Client: The target is a bacterial acetyltransferase.

Target sequence: MDIAFKIADYSDIEILVQLIREFHEIEHLPFDESKIRPLLAKIMRENSLGQVWLIQDSGEAIAQSTPPTVLGYIVLTFGYSLEFLGRDAFIDELYIRESHRGQGVGTRALQFVQQVCPSLGIQALHLEVARKNTAAKRLYRKVGFEDHDRYLMTQWMAT

Starting minibinder sequence: MKEYVDSLASLLQNAKEAAEEGHDQLDLALAIRYQLQQALREMEKEGNYDPELYERAKSVLSEAEQLVAELRARRRAARRRARQGQ

Consultant: All structures and binding effects here come from computation, not measurement.

Client: What does the first trial, S7R in the binder's first helix, do?

Consultant: Computed binding goes up. Ser7 has no stable contact with the target, whereas Arg7 lies against target Ile7 and hydrogen-bonds to Asn47 and the backbone of Met44. Its length and hydrogen-bond donors probably let it bridge a gap that serine cannot. Elsewhere, binder Ala18 gains contact with target Ser119, while binder Gln25 and Tyr34 lose hydrogen bonds to target Ser119 and Gln56, respectively. S7R becomes part of the parent sequence.

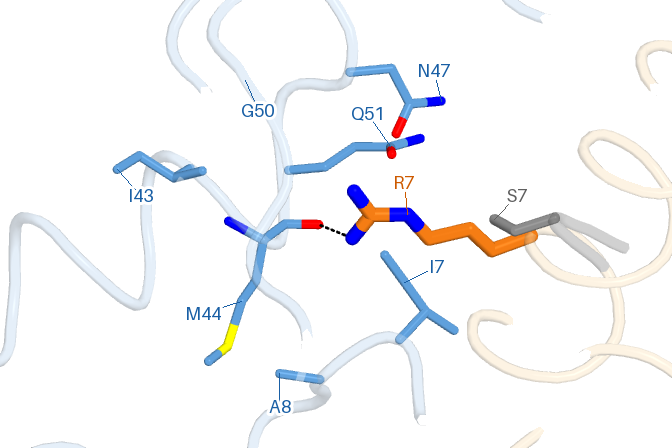
S7R near target Ile7, Met44 and Asn47, with the old side chain gray, the new one orange and target residues blue. Each close-up shows one of several predicted models, with close polar atoms joined by dashes; the text goes by what most predictions agree on, which may be fewer bonds.

Client: What about Q25W/A73R?

Consultant: The pair scores far below the parent sequence. Binder Gln25, in the loop before the second helix, hydrogen-bonds to the backbone of target Gln115, while Ala73 in the third helix makes no lasting contact. The variant cannot be placed reliably on the target. Replacing the loop's amide with a bulky ring is the likelier cause, but the mutations are not separated.

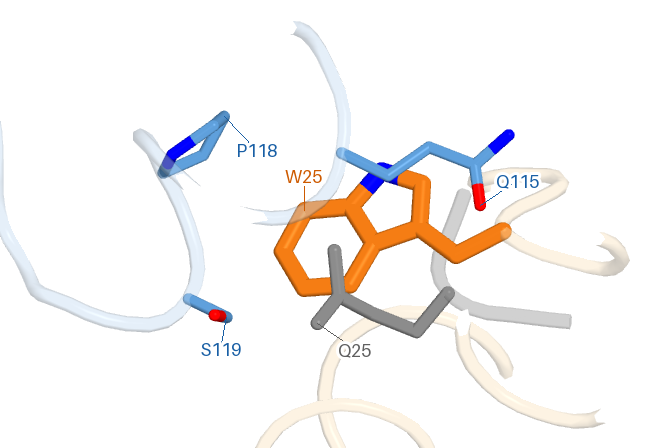
Q25W beside target Gln115, Pro118 and Ser119.

Client: And Q25M alone?

Consultant: Predicted binding is greatly reduced. Methionine rests against target Gln115 and Pro118 but cannot donate glutamine's hydrogen bond, and binder Ala18 loses contact with target Ser119. Nonpolar contact seems a poor substitute for that bond.

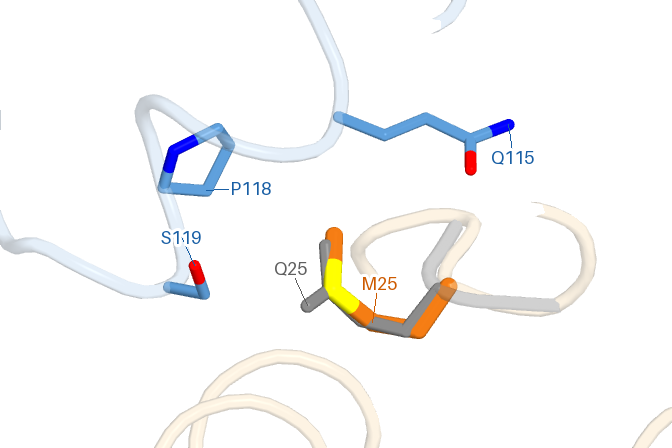
Q25M with target Gln115, Pro118 and Ser119.

Client: How does A18E/Y34F fare?

Consultant: Computed binding goes down sharply. In the parent sequence, Ala18 in the first helix fits against target Pro118 and Ser119, and Tyr34 in the second lies on target Ala4, Ser58 and Ile62. The mutations add bulk and charge at one site and remove a hydroxyl at the other. No dependable complex emerges, and this trial alone cannot divide the blame.

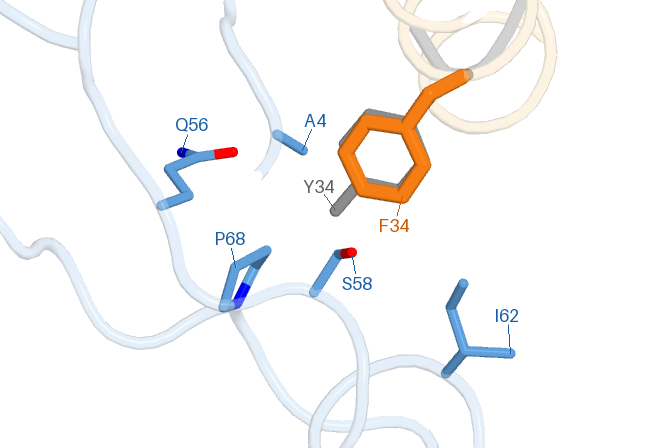
Y34F among target Ala4, Gln56, Ser58 and Ile62.

Client: What happens with N14Y/Q25L?

Consultant: It is predicted to weaken binding severely. Binder Asn14, in the first helix, normally touches target Ser119. Tyrosine needs more room there, and leucine's side chain cannot reproduce the loop's hydrogen bond to target Gln115. Either could matter, but the variant's placement is too uncertain to show new contacts.

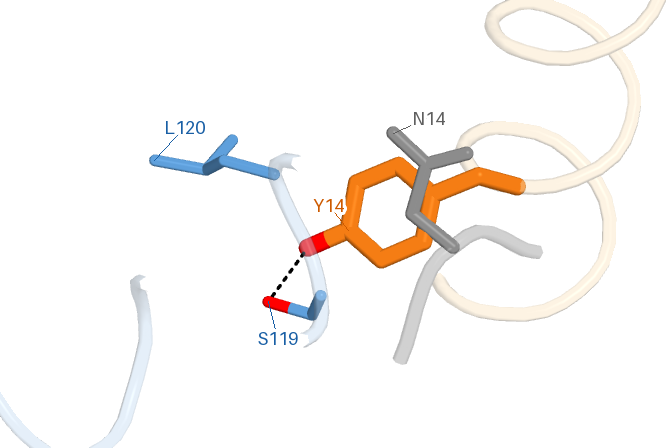
N14Y next to target Ser119 and Leu120.

Client: What does A18E do by itself?

Consultant: It scores far below the parent sequence, with no trustworthy bound arrangement. Alanine's methyl group sits against target Pro118 and Ser119, where a longer, charged side chain probably does not fit. This mutation is enough to account for the A18E/Y34F result, leaving the effect of Y34F unknown.

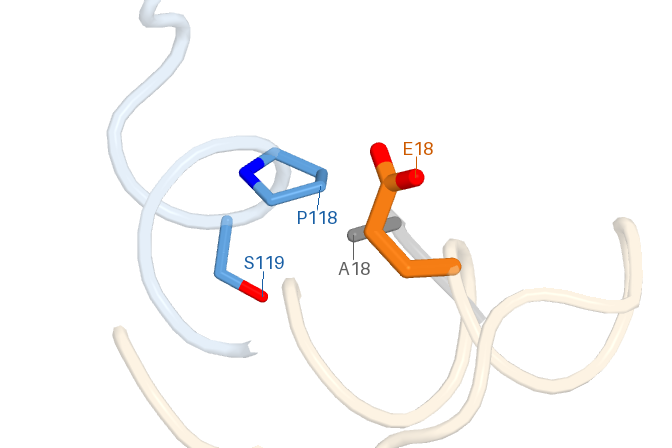
A18E facing target Pro118 and Ser119.

Client: And Q25H/R41Y?

Consultant: Predicted binding is much reduced, and the binder's position is unresolved. Arg41, in the binder's second helix, only grazes target Ile62, so suspicion falls on losing Gln25. Histidine can form hydrogen bonds, but its ring may not reach the target backbone as glutamine does. A contribution from R41Y remains possible.

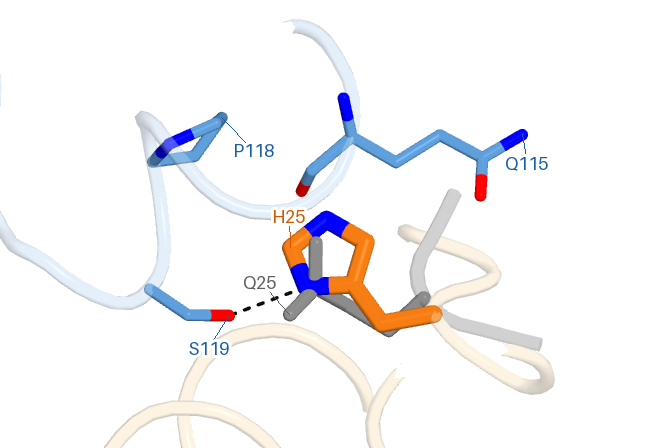
Q25H near target Gln115, Pro118 and Ser119.

Client: What about L26Y, at the start of the binder's second helix?

Consultant: Predicted binding is essentially unchanged. Leu26 makes only marginal contact with target Gln115, and Tyr26 hydrogen-bonds to that residue through the backbone. Such a bond does not need the aromatic ring, which may explain why the swap matters little. The parent sequence keeps leucine.

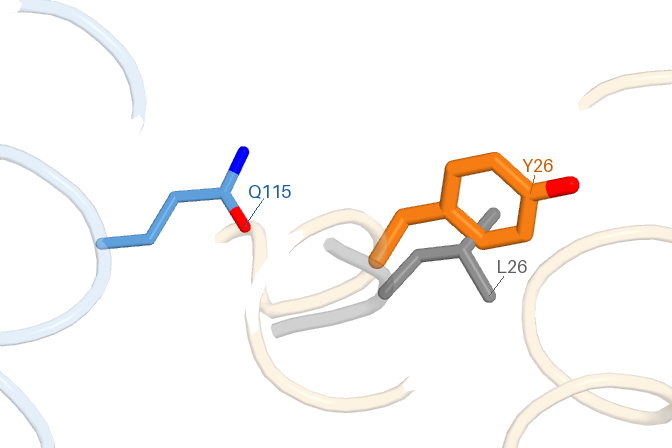
L26Y alongside target Gln115.

Client: How does R7M compare?

Consultant: Computed binding goes down. Methionine only brushes target Ile7 and Asn47, losing arginine's hydrogen bonds to Asn47 and the Met44 backbone. Along the same helix, binder Leu11 loses contact with target Trp53, and binder Ala18 with target Pro118 and Ser119, although binder Gln25 regains its bond to Ser119. Taken with serine's result, this suggests the position needs both reach and hydrogen-bond donors.

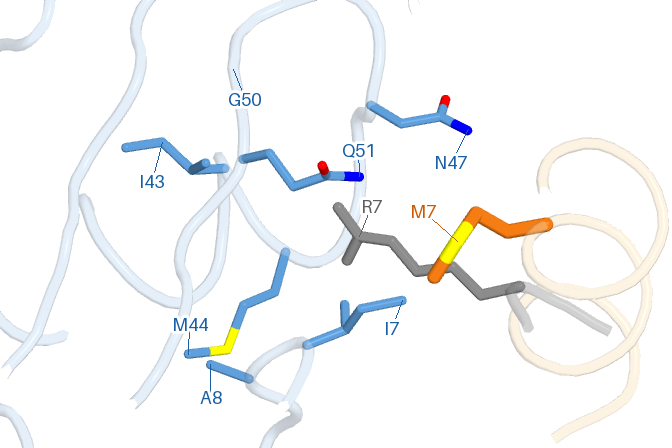
R7M near target Ile7, Met44 and Asn47.

Client: What does Q25N do?

Consultant: It scores below the parent sequence, though less drastically than Q25M. The shorter amide hydrogen-bonds to target Ser119 instead of the Gln115 backbone. Binder Arg7 also loses its packing against target Ile7, as does binder Tyr34 against target Ala4 and Ser58. An amide seems to help here, with glutamine's extra length reaching the more useful partner.

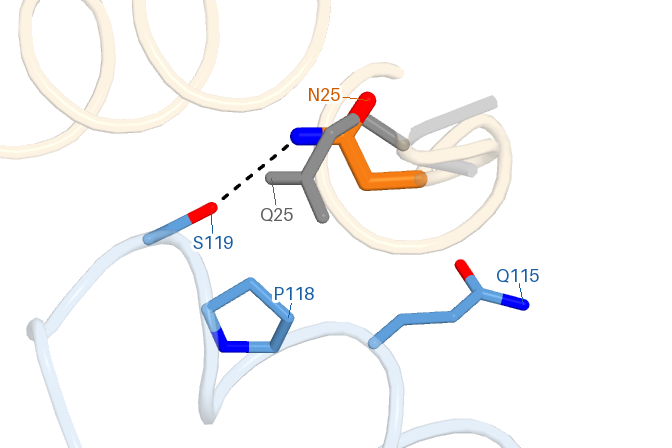
Q25N beside target Gln115, Pro118 and Ser119.

Client: And N14R?

Consultant: This mutation is predicted to weaken binding. Arginine keeps asparagine's contact with target Ser119 but brings a positive charge close to target Arg87, so repulsion is a plausible cause. Binder Ala18 also loses its contact with Ser119.

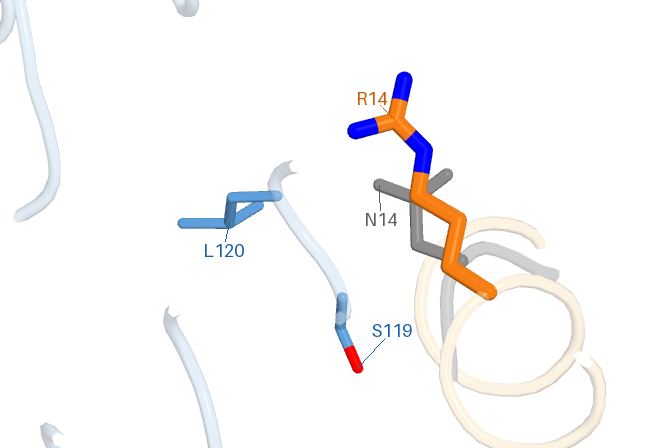
N14R with target Ser119 and Leu120.

Client: What comes of Q25Y/Q35E?

Consultant: Computed binding goes down steeply, and no reliable complex is predicted. Tyrosine replaces the loop amide that bonds to target Gln115. Binder Gln35, in the second helix, lies against target Lys6. Glutamate might attract that lysine, but its side chain cannot donate hydrogen bonds to the nearby backbone. The two effects cannot be separated, and the parent sequence still carries only S7R.

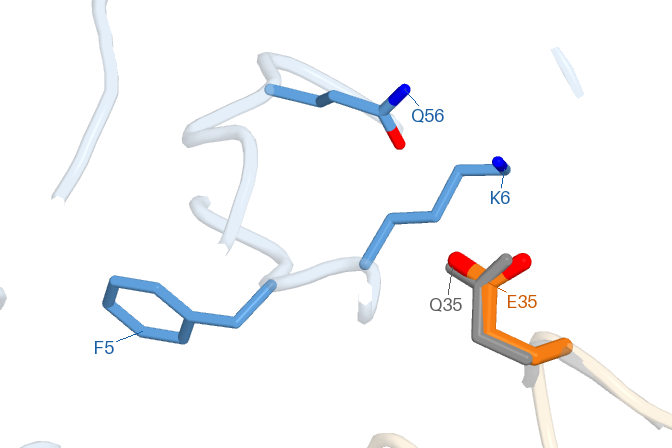
Q35E near target Phe5, Lys6 and Gln56, with the variant overlaid on the parent sequence's pose.

Client: How about D27E/Q35N?

Consultant: Predicted binding is greatly improved. Both positions are in the binder's second helix. Glu27 keeps Asp27's packing and backbone hydrogen bond with target Gln115, gives up the other bond to that residue, and forms a salt bridge with target Arg108. Asn35 keeps the contact with target Lys6 and adds hydrogen bonds to the backbone of Phe5 and Ile7. Binder Tyr34 gains contact with target Phe5 and a hydrogen bond to Gln56, while leaving Ile62.

The longer acid and shorter amide may suit these distances better. However, Asp27 and Gln35 make the same salt bridge and backbone bonds in the starting design, so contacts alone do not fully explain the gain, and neither mutation can take sole credit. Both join the parent sequence.

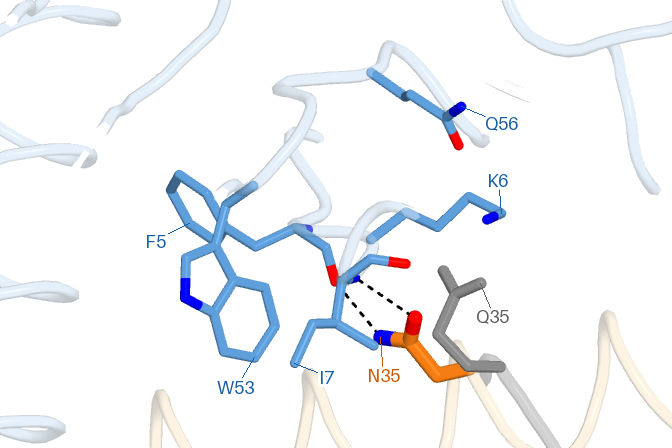
Q35N among target Phe5, Lys6, Ile7, Trp53 and Gln56.

Client: What does K45A/N48D change?

Consultant: It scores about level with the parent sequence. Binder Lys45, late in the second helix, only skims target Ser65, and alanine there makes no persistent contact. Neither asparagine nor aspartate engages the target from loop position 48. Both sites appear peripheral, and the mutations are not kept.

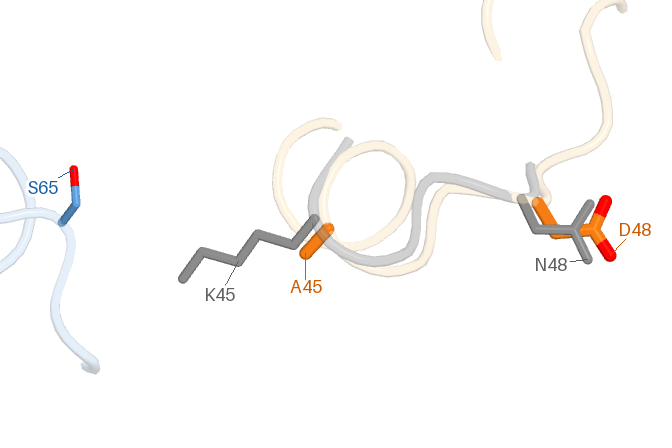
K45A/N48D with target Ser65.

Client: And L28D/A31V?

Consultant: The pair is predicted to weaken binding greatly. In the binder's second helix, Leu28 nestles against target Phe112 and Val116 and makes a backbone hydrogen bond with Gln115, while binder Ala31 also meets Phe112. The variant has no convincing placement. Aspartate would put a charge on a hydrophobic patch, and branched valine may crowd the ring, but neither is tested alone.

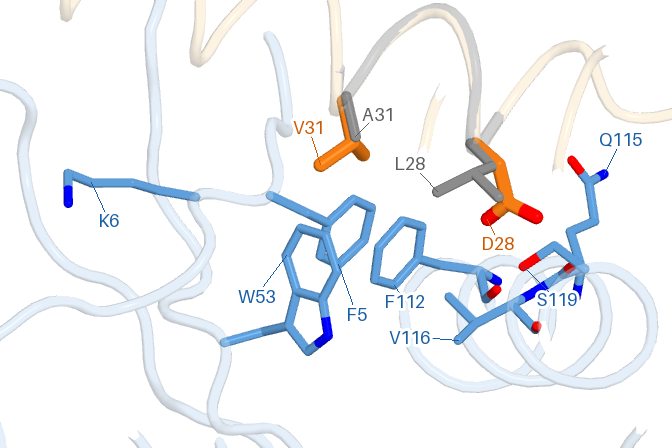
L28D/A31V near target Phe112, Gln115 and Val116, with the variant overlaid on the parent sequence's pose.

Client: Which design is best overall?

Consultant: S7R/D27E/Q35N, which scores far above the starting design and has a confidently predicted interface.

Final sequence: MKEYVDRLASLLQNAKEAAEEGHDQLELALAIRYNLQQALREMEKEGNYDPELYERAKSVLSEAEQLVAELRARRRAARRRARQGQ

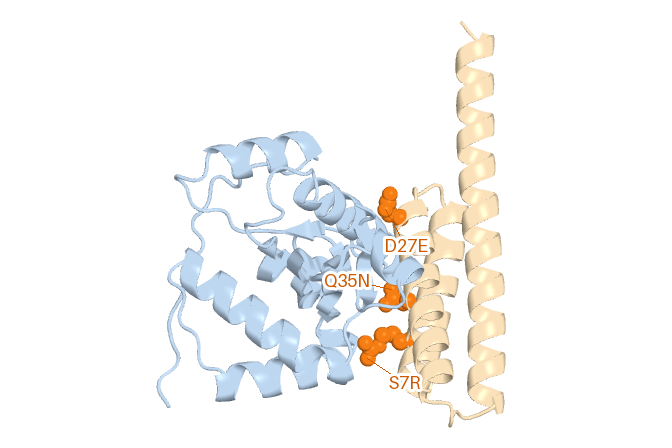
The whole final complex, with the target pale blue, the binder pale orange and side chains that differ from the start as orange spheres.

Client: What does this target want from a binder?

Consultant: The predictions favor polar side chains of the right length to bond with the target's backbone: arginine at binder position 7 for Met44, glutamine at 25 for Gln115, and asparagine at 35 for Phe5 and Ile7. That asparagine is supported only in combination with glutamate at 27, which pairs with target Arg108.

They also favor keeping the close packing, with a small Ala18 against target Pro118 and nonpolar Leu28 and Ala31 against target Phe112. Binder Tyr4, Leu11, His23 and Tyr34 add modelled contacts, though none is varied alone. Avoid glutamate at binder position 18, arginine in place of the neutral Asn14, and replacing Gln25. Charge at 28 is probably unwise too. The mutations tried at 26, 45 and 48 make little difference to computed binding.